# Computed substitutions in a nanobody against an NTF2 family protein from Paenibacillus

## The target and its binding site

The target is a nuclear transport factor 2 (NTF2) family protein from Paenibacillus; the sequence below may be only one domain of it. The structures and the outcomes given here all came from a prediction model, and none was measured in a laboratory.

Target sequence: MAQNDIEAGLPQTIRDFFRASNAHRTEDLLACFADNGEVLDDGGRYEGRDMIRAWSGQNYIGARVHAEPIGMEPREGEWAVQVDITGDYPGGPYRFWFCFTLDQGRISKLEIMEVSA

The modelled site combines acidic, aromatic and small residues. Asp41, Gly44, Tyr94, Phe96 and Glu114 lie in strands, and Gly57, Gln58 and Asn59 in a helix. Loops supply Asp42, Gly43, Gly62, Ala63, Asp88, Tyr89, Pro90 and the stretch from Val115 to Ala117.

The binder is a nanobody, a single antibody domain whose loops CDR1, CDR2 and CDR3 make most of the contacts. Its residues are numbered sequentially along the chain, not by an antibody scheme.

Starting binder sequence: QVQLVESGGGLVQAGGSLKVSCAASGRTFALYLVAWFRQAPGKEREFVSGINIRGDTEYADSVKGRFTISRDNTKNTVSLQMDSLKPEDTAVYYCAAIRMEVFVTELEEQYRYWGQGTQVTVSS

Here is the predicted structure of the unmutated complex.
Amino acid sequence: MAQNDIEAGLPQTIRDFFRASNAHRTEDLLACFADNGEVLDDGGRYEGRDMIRAWSGQNYIGARVHAEPIGMEPREGEWAVQVDITGDYPGGPYRFWFCFTLDQGRISKLEIMEVSA
Amino acid sequence: QVQLVESGGGLVQAGGSLKVSCAASGRTFALYLVAWFRQAPGKEREFVSGINIRGDTEYADSVKGRFTISRDNTKNTVSLQMDSLKPEDTAVYYCAAIRMEVFVTELEEQYRYWGQGTQVTVSS
Repeated sequence: MAQNDIEAGLPQTIRDFFRASNAHRTEDLLACFADNGEVLDDGGRYEGRDMIRAWSGQNYIGARVHAEPIGMEPREGEWAVQVDITGDYPGGPYRFWFCFTLDQGRISKLEIMEVSA
Repeated sequence: QVQLVESGGGLVQAGGSLKVSCAASGRTFALYLVAWFRQAPGKEREFVSGINIRGDTEYADSVKGRFTISRDNTKNTVSLQMDSLKPEDTAVYYCAAIRMEVFVTELEEQYRYWGQGTQVTVSS
């Protein structure tokens, strides 16, 4: 389900990523990634769907996040999406860049970075 | 990412108390699982206590009832209050952190960020 006009400007795969995120549907989330896709988050590298599932259970869907895209910058083969995150924990929202690289309509890389001061 | 600095170590008599603290950098420290490990001379480093981002705590059996872990996200600190100290509690105490929110892990290899350690010595 689209949450705002920012999502309407994103590739379908990235919109599906946020829909799966907010519905907490792990297998739908994983289907957005290429078979050899990876997540880079806080110095960790999670390559392949089994490792991405572990990452999501530890840090993302397992925390029952709500991810709200609030801005984006398209680039050649990349999409930098600014996201407000809340979850089943005190505090927030916490703001991150979600930087997606797409390959043949699938996410080959998602890099999550804190928004700089 | 986060940088961790321990403080508060020292020499204390058996039966005494000591508080060690882990100060952290970063705007998202509240999203980190933080644990204390300790290493006595000639021994492997072992889990002492951990606290996740929701405030859930775990303790090694050897310290239950004597040690209390707490966090203050407004000060970016995690503290370990150690009461009823015994000579066998003598060790270098390290704080460690990882972004992990579902449970408290006792496996040191799962923690990515480590402080330099602070020495606690309990004399008999």

In the starting model, CDR3 spans the site, from Arg99 beside target Asp41 to Arg112 and Tyr113 beside target Asp42 and Gly43. CDR1 lies over target Tyr94, Phe96 and Glu114, while CDR2 meets target Asp88 and Tyr89. Each step below is compared with the template, meaning the best design up to that point.

## CDR3 along Asp42, Gln58 and Asn59

Step 1 introduced Glu101Phe/Phe103Val in CDR3. The pair was favored by the calculation and became the template. Glu101 had paired backbone to backbone with target Gln58 and rested against Asn59, Ala63 and Tyr89; Phe101 kept only a contact with Gln58. Position 103 had no lasting target contact before or after. Elsewhere, binder Arg99 added a salt bridge to target Asp42, while Gln1 and Tyr32 lost their contacts with that residue. Removing a negative charge near an acidic site may have helped, although the contact changes alone do not show why.

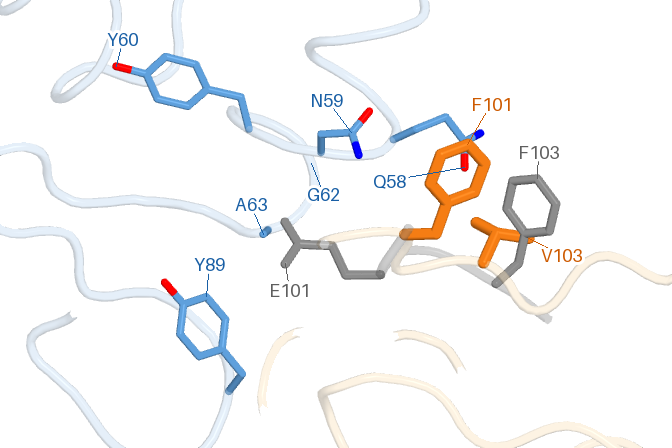
Close-up of Glu101Phe/Phe103Val near target Gln58, Asn59 and Tyr89, with old side chains in gray, new ones in orange and target residues in blue. Dashes in these pictures mark polar contacts in a single prediction; a bond that most other predictions lack is treated as absent in the text.

Step 2 combined Arg99Met/Arg112His/Tyr113His, all in CDR3. The set scored far below the template, which stayed in place. Arg99 had formed salt bridges with target Asp41 and Asp42; Met99 still lay against Asp42 and Phe96, without the charge pairing. His112 retained a hydrogen bond to the backbone of Asp42 but lost the one to Gly43, and His113 kept the contacts of Tyr113. The likeliest reason is that methionine, being uncharged, cannot replace arginine's pairing with the two aspartates, though the three changes were not separated.

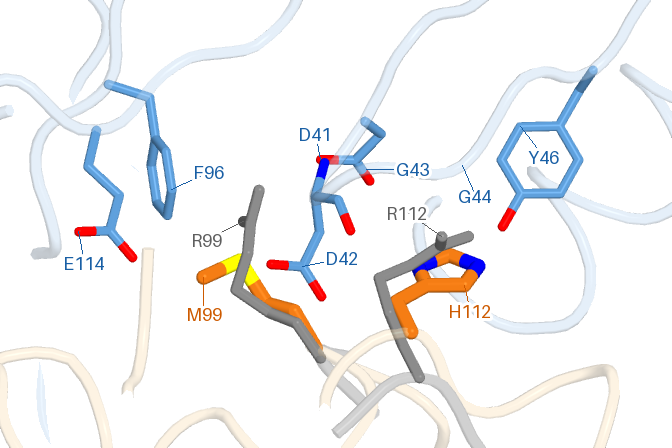
Close-up of Arg99Met/Arg112His near target Asp41, Asp42, Gly43 and Phe96.

Step 3 carried Met100Leu/Phe101Gly/Val104Ile. The modelled interaction got weaker, and the template was kept. Leu100 stayed against target Asn59 and reached Tyr89, but the backbone hydrogen bond from position 100 to Asn59 disappeared. Gly101 made only slight contact with Gln58 and Asn59, and position 104 touched nothing lasting in either model. Glycine has no side chain to fill the space left by phenylalanine, which may have contributed.

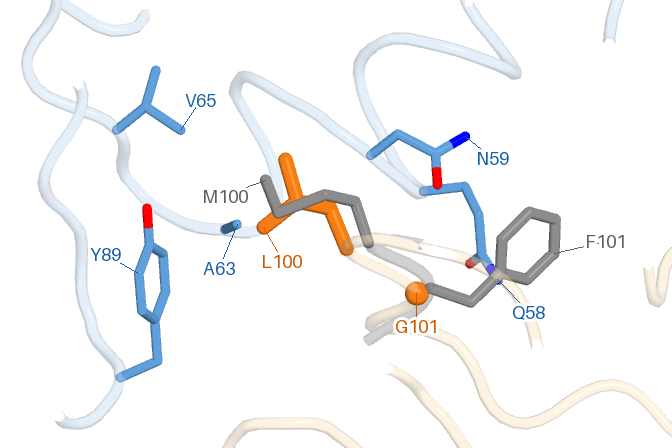
Close-up of Met100Leu/Phe101Gly near target Gln58, Asn59 and Tyr89.

## CDR1 and the middle of CDR3

Step 4 joined Leu31Trp in CDR1 to Met100Ser/Tyr113Leu in CDR3. This variant heavily underperformed the template in silico and was set aside. In the template, Leu31 sat against target Tyr89, Tyr94 and Phe96, Met100 against Asn59, and Tyr113 was hydrogen-bonded to Asp42. The model could not place any of the three new residues reliably, so the contacts cannot explain the drop.

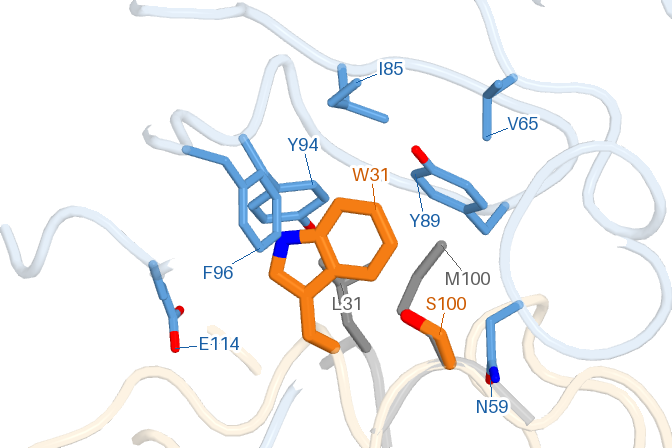
Close-up of Leu31Trp/Met100Ser near target Asn59, Tyr89, Tyr94 and Phe96.

Step 5 brought in Met100Tyr/Val102Leu. It was disfavored by the calculation, leaving the template unchanged. Tyr100 remained against target Asn59 but lost the backbone hydrogen bond made at that position. Val102 had paired backbone to backbone with Gln58; Leu102 did not, and lay against Gly62 and Ala63 instead. Arg99 also lost its salt bridge with Asp42. The larger side chains may have disturbed this hydrogen bonding, but the two effects cannot be told apart.

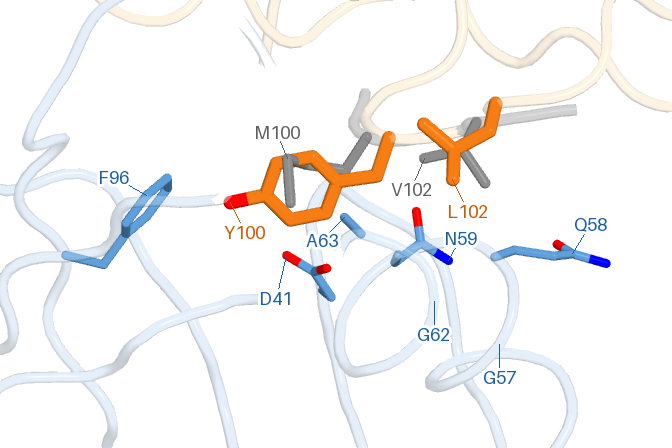
Close-up of Met100Tyr/Val102Leu near target Gln58, Asn59, Gly62 and Ala63.

## CDR2 beside Asp88 and Tyr89

Step 6 made Ile53Pro/Arg54Gln in CDR2. The modelled interface improved, and the pair entered the template. Ile53 had lain against target Tyr89, and Arg54 against Asp88 and Tyr89. Pro53 made only light contact with Tyr89 and Pro90, and Gln54 only light contact with Asp88. Away from CDR2, the backbone of Gln1 formed hydrogen bonds to target Asp42 and Glu114, and Tyr32 regained one to Asp42. The contacts at the two changed positions thinned, so they do not explain the gain.

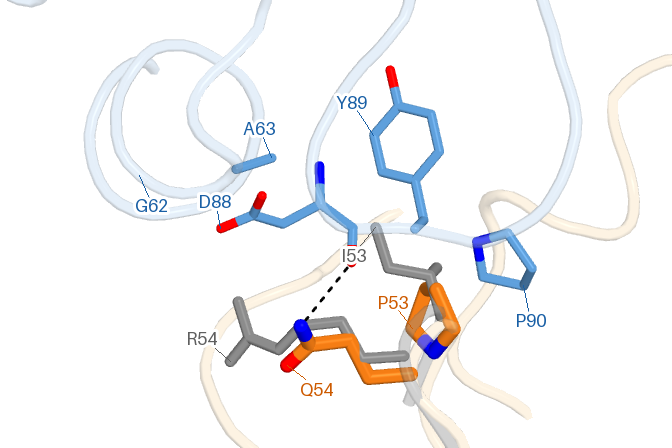
Close-up of Ile53Pro/Arg54Gln near target Asp88, Tyr89 and Pro90.

## CDR1 over Tyr94 and Glu114, with its CDR3 neighbors

Step 7 placed Thr28Leu in CDR1 together with Met100Ile/Phe101Gly in CDR3. The combination scored below the template, which was retained. Thr28 had been hydrogen-bonded to target Glu114; Leu28 gave that up and spread over Tyr94, Phe96 and Glu114. Ile100 rested against Asn59. Gly101 lost the backbone pairing with Gln58 and the contacts with Ala63 and Tyr89 that Phe101 had made. The missing side chain at 101 is a plausible cause, but it was not isolated.

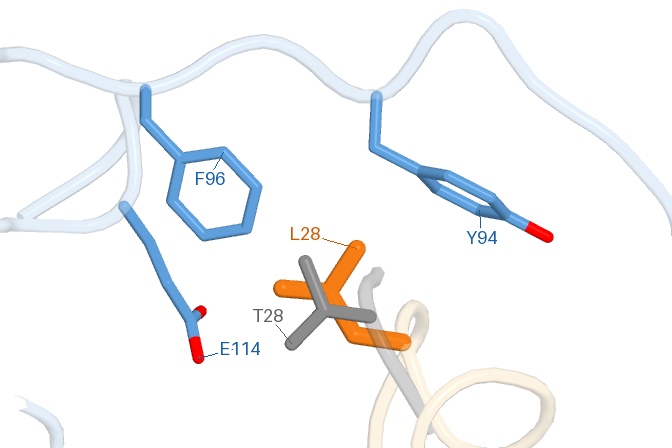
Close-up of Thr28Leu near target Tyr94, Phe96 and Glu114.

Step 8 comprised Arg27Gln/Tyr32Ala in CDR1 and Val102Ser in CDR3. The modelled interface deteriorated sharply, and the template stood. Arg27 had lain against target Ala117, whereas Gln27 only grazed Tyr94, Glu114 and Val115. Tyr32 had been hydrogen-bonded to Asp42; Ala32 made no lasting contact. Ser102 had a weaker hold on Gln58 than Val102. Alanine is too small and nonpolar to replace tyrosine's contact with the aspartate, which probably accounts for part of the loss.

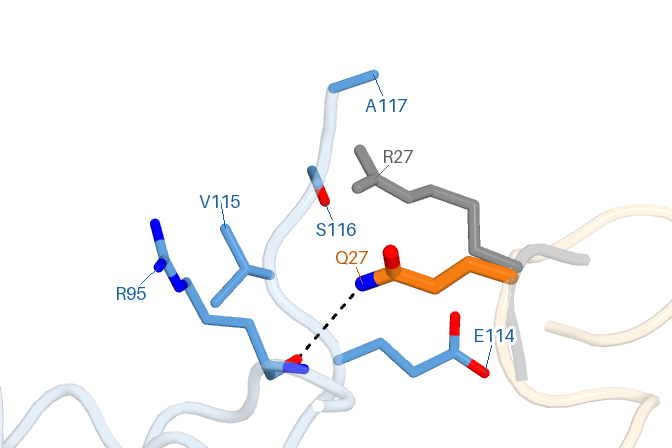
Close-up of Arg27Gln near target Glu114, Val115 and Ala117.

Step 9 involved all three loops, with Ala30Ser, Gln54Arg and Arg112Thr. The modelled interaction became weaker, and the template was not replaced. Ser30 touched target Tyr94 only lightly, much as Ala30 had. Arg54 gained a salt bridge with Asp88. Thr112 lost the side-chain hydrogen bonds that Arg112 had made to the backbones of Asp42 and Gly43. Threonine's shorter, uncharged side chain may not span that distance, and the new salt bridge in CDR2 did not offset the overall decline.

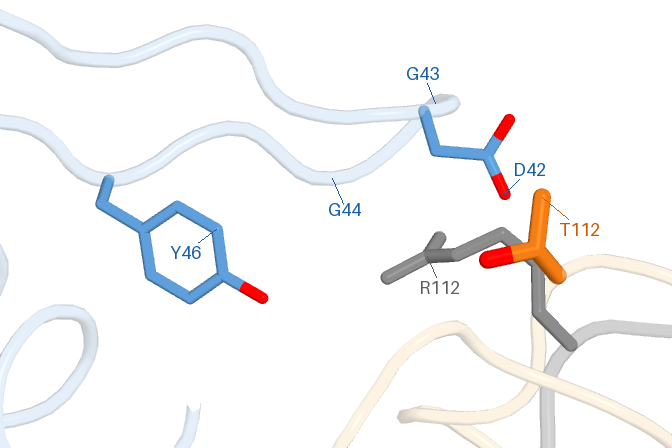
Close-up of Arg112Thr near target Asp42, Gly43 and Gly44.

Step 10 paired Ala30Pro in CDR1 with Phe101Gly in CDR3. It underperformed the template in silico and was not carried forward. Pro30 made the same light contacts with target Pro90 and Tyr94 as Ala30. Gly101 again lost the backbone pairing with Gln58 and the contacts with Ala63 and Tyr89, and Arg112 lost its hydrogen bond to the backbone of Asp42. Since the contacts at 30 hardly changed, the absent side chain at 101 is the likelier source of the decline.

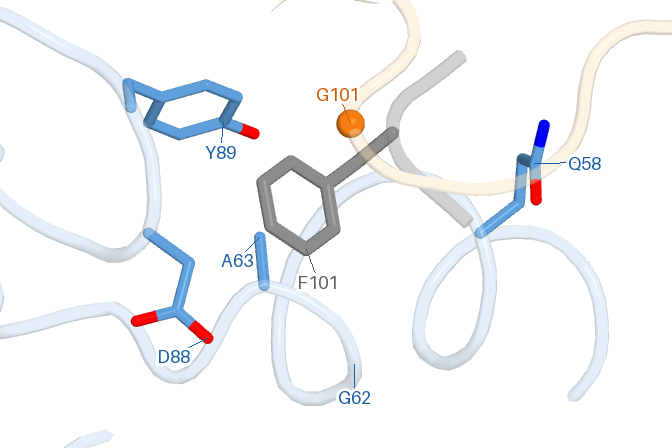
Close-up of Phe101Gly near target Gln58, Ala63 and Tyr89.

## Charged and aromatic side chains across the site

Step 11 united Gln54Phe in CDR2 with Arg99Trp/Phe101Lys in CDR3. The calculation strongly disfavored it, and the template remained. Arg99 had bridged to target Asp41 and Asp42, and Phe101 had rested against Ala63 and Tyr89. None of the replacements was positioned reliably, so the model offers no contact-based explanation.

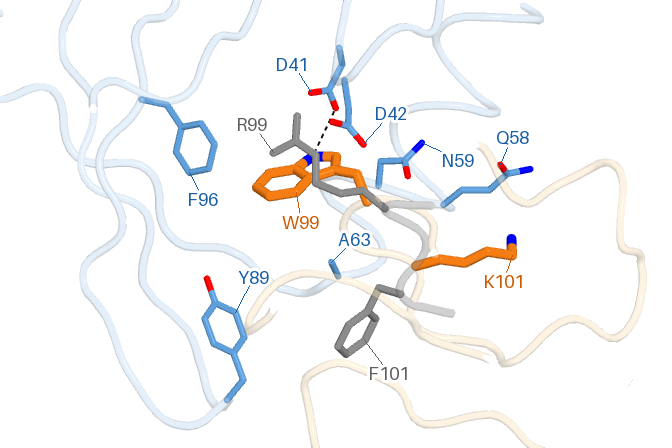
Close-up of Arg99Trp/Phe101Lys near target Asp41, Asp42, Asn59 and Tyr89.

Step 12 contained Arg27Met in CDR1 and Phe101Trp/Arg112Met in CDR3. It scored far below the template, which was kept. Met27 lost the contact with target Ala117. Trp101 lay against Asn59 alone, without the backbone pairing to Gln58. Met112 moved against Gly44 and lost the hydrogen bonds to the backbones of Asp42 and Gly43. Methionine cannot form the side-chain hydrogen bonds of arginine, a probable part of the loss.

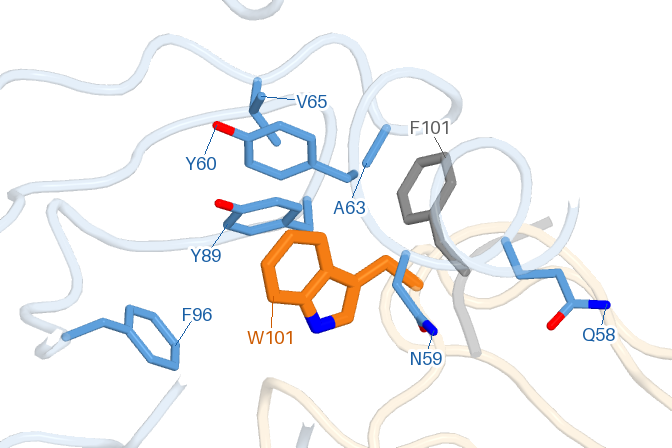
Close-up of Phe101Trp near target Gln58, Asn59, Ala63 and Tyr89.

Step 13 put in Thr28Lys/Tyr32Arg in CDR1 and Arg99Lys in CDR3. The predicted interaction was much weaker, so the template did not change. Lys28 touched target Tyr94, Arg95, Phe96 and Glu114, and Arg32 formed salt bridges with Asp42 and Glu114. Lys99 kept the salt bridge with Asp41 but lost the one with Asp42 and the contact with Phe96. Because the new positive charges did find acidic partners, the contacts do not account for so large a drop.

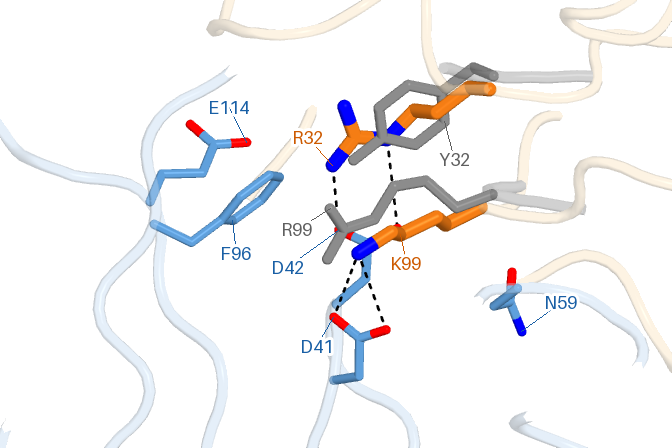
Close-up of Tyr32Arg/Arg99Lys near target Asp41, Asp42, Phe96 and Glu114.

Step 14 comprised Thr28Ile/Tyr32Phe in CDR1 and Phe101Ile in CDR3. The variant outperformed the template in silico and replaced it. Ile28 lay against target Tyr94 and Glu114. Phe32 stayed against Asp42 without the hydrogen bond. Ile101 kept the backbone pairing with Gln58, added a backbone hydrogen bond to Asn59, and rested against Asn59, Ala63 and Tyr89. Arg27 formed salt bridges with Asp42 and Glu114. A compact hydrophobic side chain at 101 seems suited to Ala63 and Tyr89, though the share of each change is unknown.

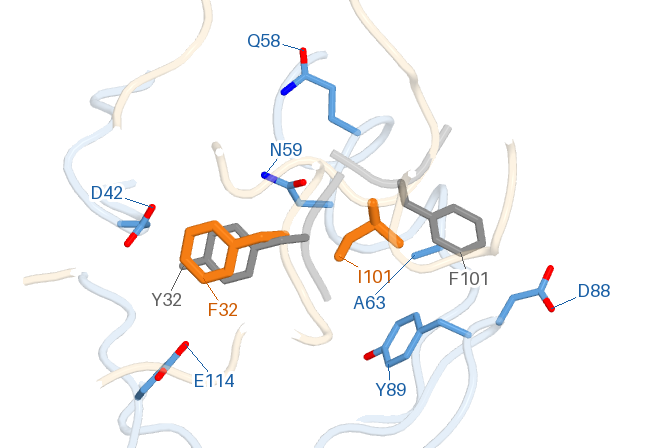
Close-up of Tyr32Phe/Phe101Ile near target Asp42, Gln58, Asn59 and Tyr89.

## Arg27 and the two ends of CDR3

Step 15 had Arg27Ile in CDR1 and Ile101Tyr/Val102Ile in CDR3. The modelled interface became far worse, and the template was retained. Ile27 lost the salt bridges to target Asp42 and Glu114. Tyr101 kept only Asn59, without either backbone hydrogen bond, while Ile102 preserved its backbone pairing with Gln58. An uncharged isoleucine cannot pair with the acidic residues near position 27, which may explain part of the result.

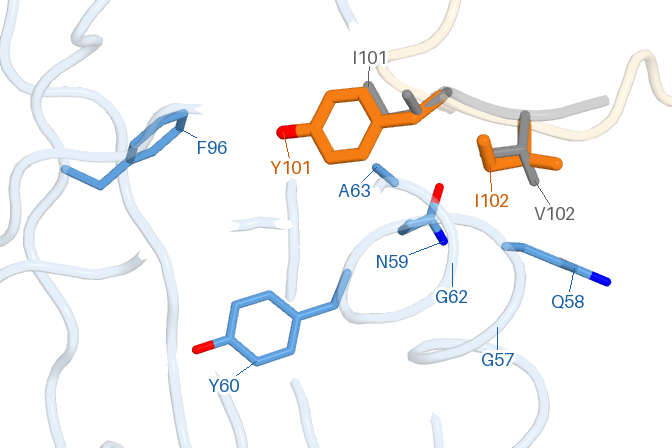
Close-up of Ile101Tyr/Val102Ile near target Gln58, Asn59, Gly62 and Ala63.

Step 16 grouped Ile28Leu/Ala30Pro/Phe32Tyr, all in CDR1. It scored above the template and took its place. Leu28 reached target Phe96 as well as Tyr94 and Glu114, and Pro30 stayed against Tyr94 as Ala30 had. Tyr32 regained a hydrogen bond to Asp42. Arg27 gave up its salt bridge with Asp42 but kept the one with Glu114. The restored tyrosine hydroxyl and the wider hydrophobic contact at 28 both fit the gain, without being separable.

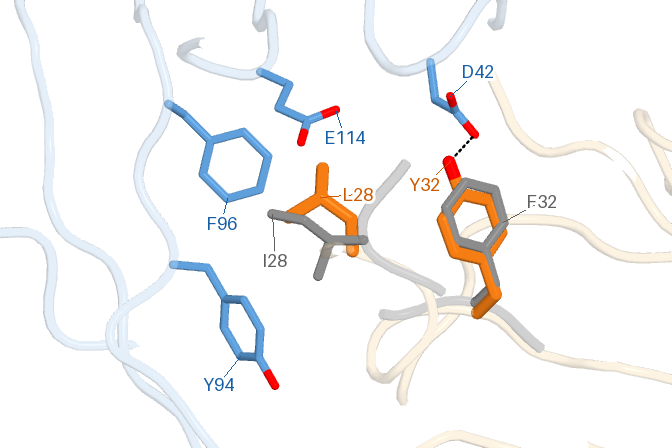
Close-up of Ile28Leu/Phe32Tyr near target Asp42, Tyr94, Phe96 and Glu114.

Step 17 exchanged three arginines through Arg27Leu in CDR1 and Arg99Ile/Arg112His in CDR3. The calculation disfavored the set by a wide margin, and the template stood. Leu27 lost the salt bridge with target Glu114 and the hydrogen bond to the backbone of Val115. Ile99 lost the salt bridge with Asp41 and the contact with Phe96. His112 kept its hydrogen bond to the backbone of Asp42 but not that to Gly43. Loss of positive charge facing acidic residues is the simplest explanation.

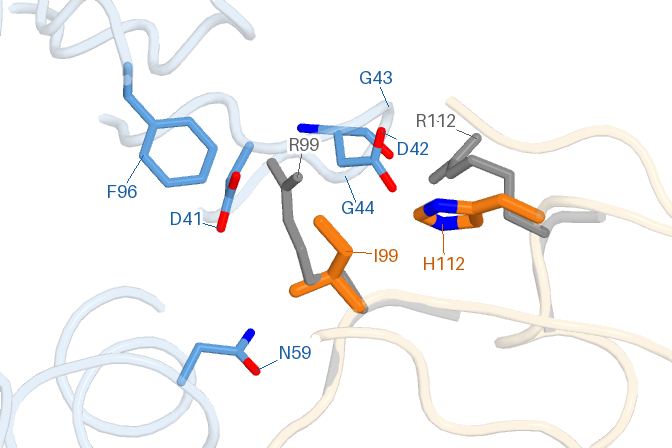
Close-up of Arg99Ile/Arg112His near target Asp41, Asp42, Gly43 and Phe96.

## The complete interface

The design from step 16 was the best overall, and it scored far above the starting binder. It differs from the start by Thr28Leu, Ala30Pro, Ile53Pro, Arg54Gln, Glu101Ile and Phe103Val.

Final binder sequence: QVQLVESGGGLVQAGGSLKVSCAASGRLFPLYLVAWFRQAPGKEREFVSGINPQGDTEYADSVKGRFTISRDNTKNTVSLQMDSLKPEDTAVYYCAAIRMIVVVTELEEQYRYWGQGTQVTVSS

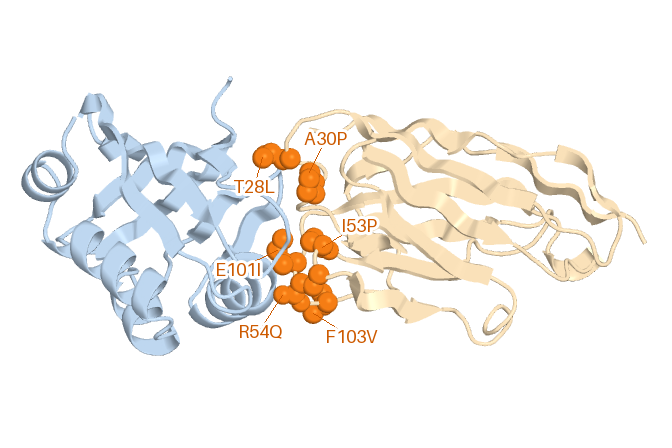
The whole final complex, with the target in pale blue, the binder in pale orange and the side chains that differ from the start as orange spheres.

## What this target wants from a binder

Every step joined at least two substitutions, so these lessons describe what the predictions favor, not proven effects of single residues.

The clearest preference is for arginine at binder positions 27, 99 and 112. They serve target Glu114 and Val115, target Asp41 and Phe96, and the backbones of target Asp42 and Gly43, respectively. Every set that replaced any of them scored lower, including the one with lysine at 99. Positive charge is not enough by itself, however, as the set with Lys28 and Arg32 also fell sharply.

At position 32 the predictions favor an aromatic residue against target Asp42. Phenylalanine was accepted in one favored set and tyrosine in a later one, while the sets with alanine or arginine did poorly. Position 28 appears to suit a hydrophobic side chain over target Tyr94 and Phe96; leucine appeared in both a favored and a disfavored set, so the support is moderate. Proline at 30 has the same mixed record.

At position 101, isoleucine is the best-supported choice, beside target Asn59, Ala63 and Tyr89. Glycine appeared in three disfavored sets, and tryptophan, tyrosine and lysine in strongly disfavored ones. Leu31, Met100, Val102 and Tyr113 are best left alone, since no set that changed them was favored. In CDR2, the predictions favor proline at 53 with glutamine at 54, for reasons the contacts do not reveal.

Overall, the predictions advise against removing the arginines, emptying position 101 or placing a bulky ring there without support from further modelling.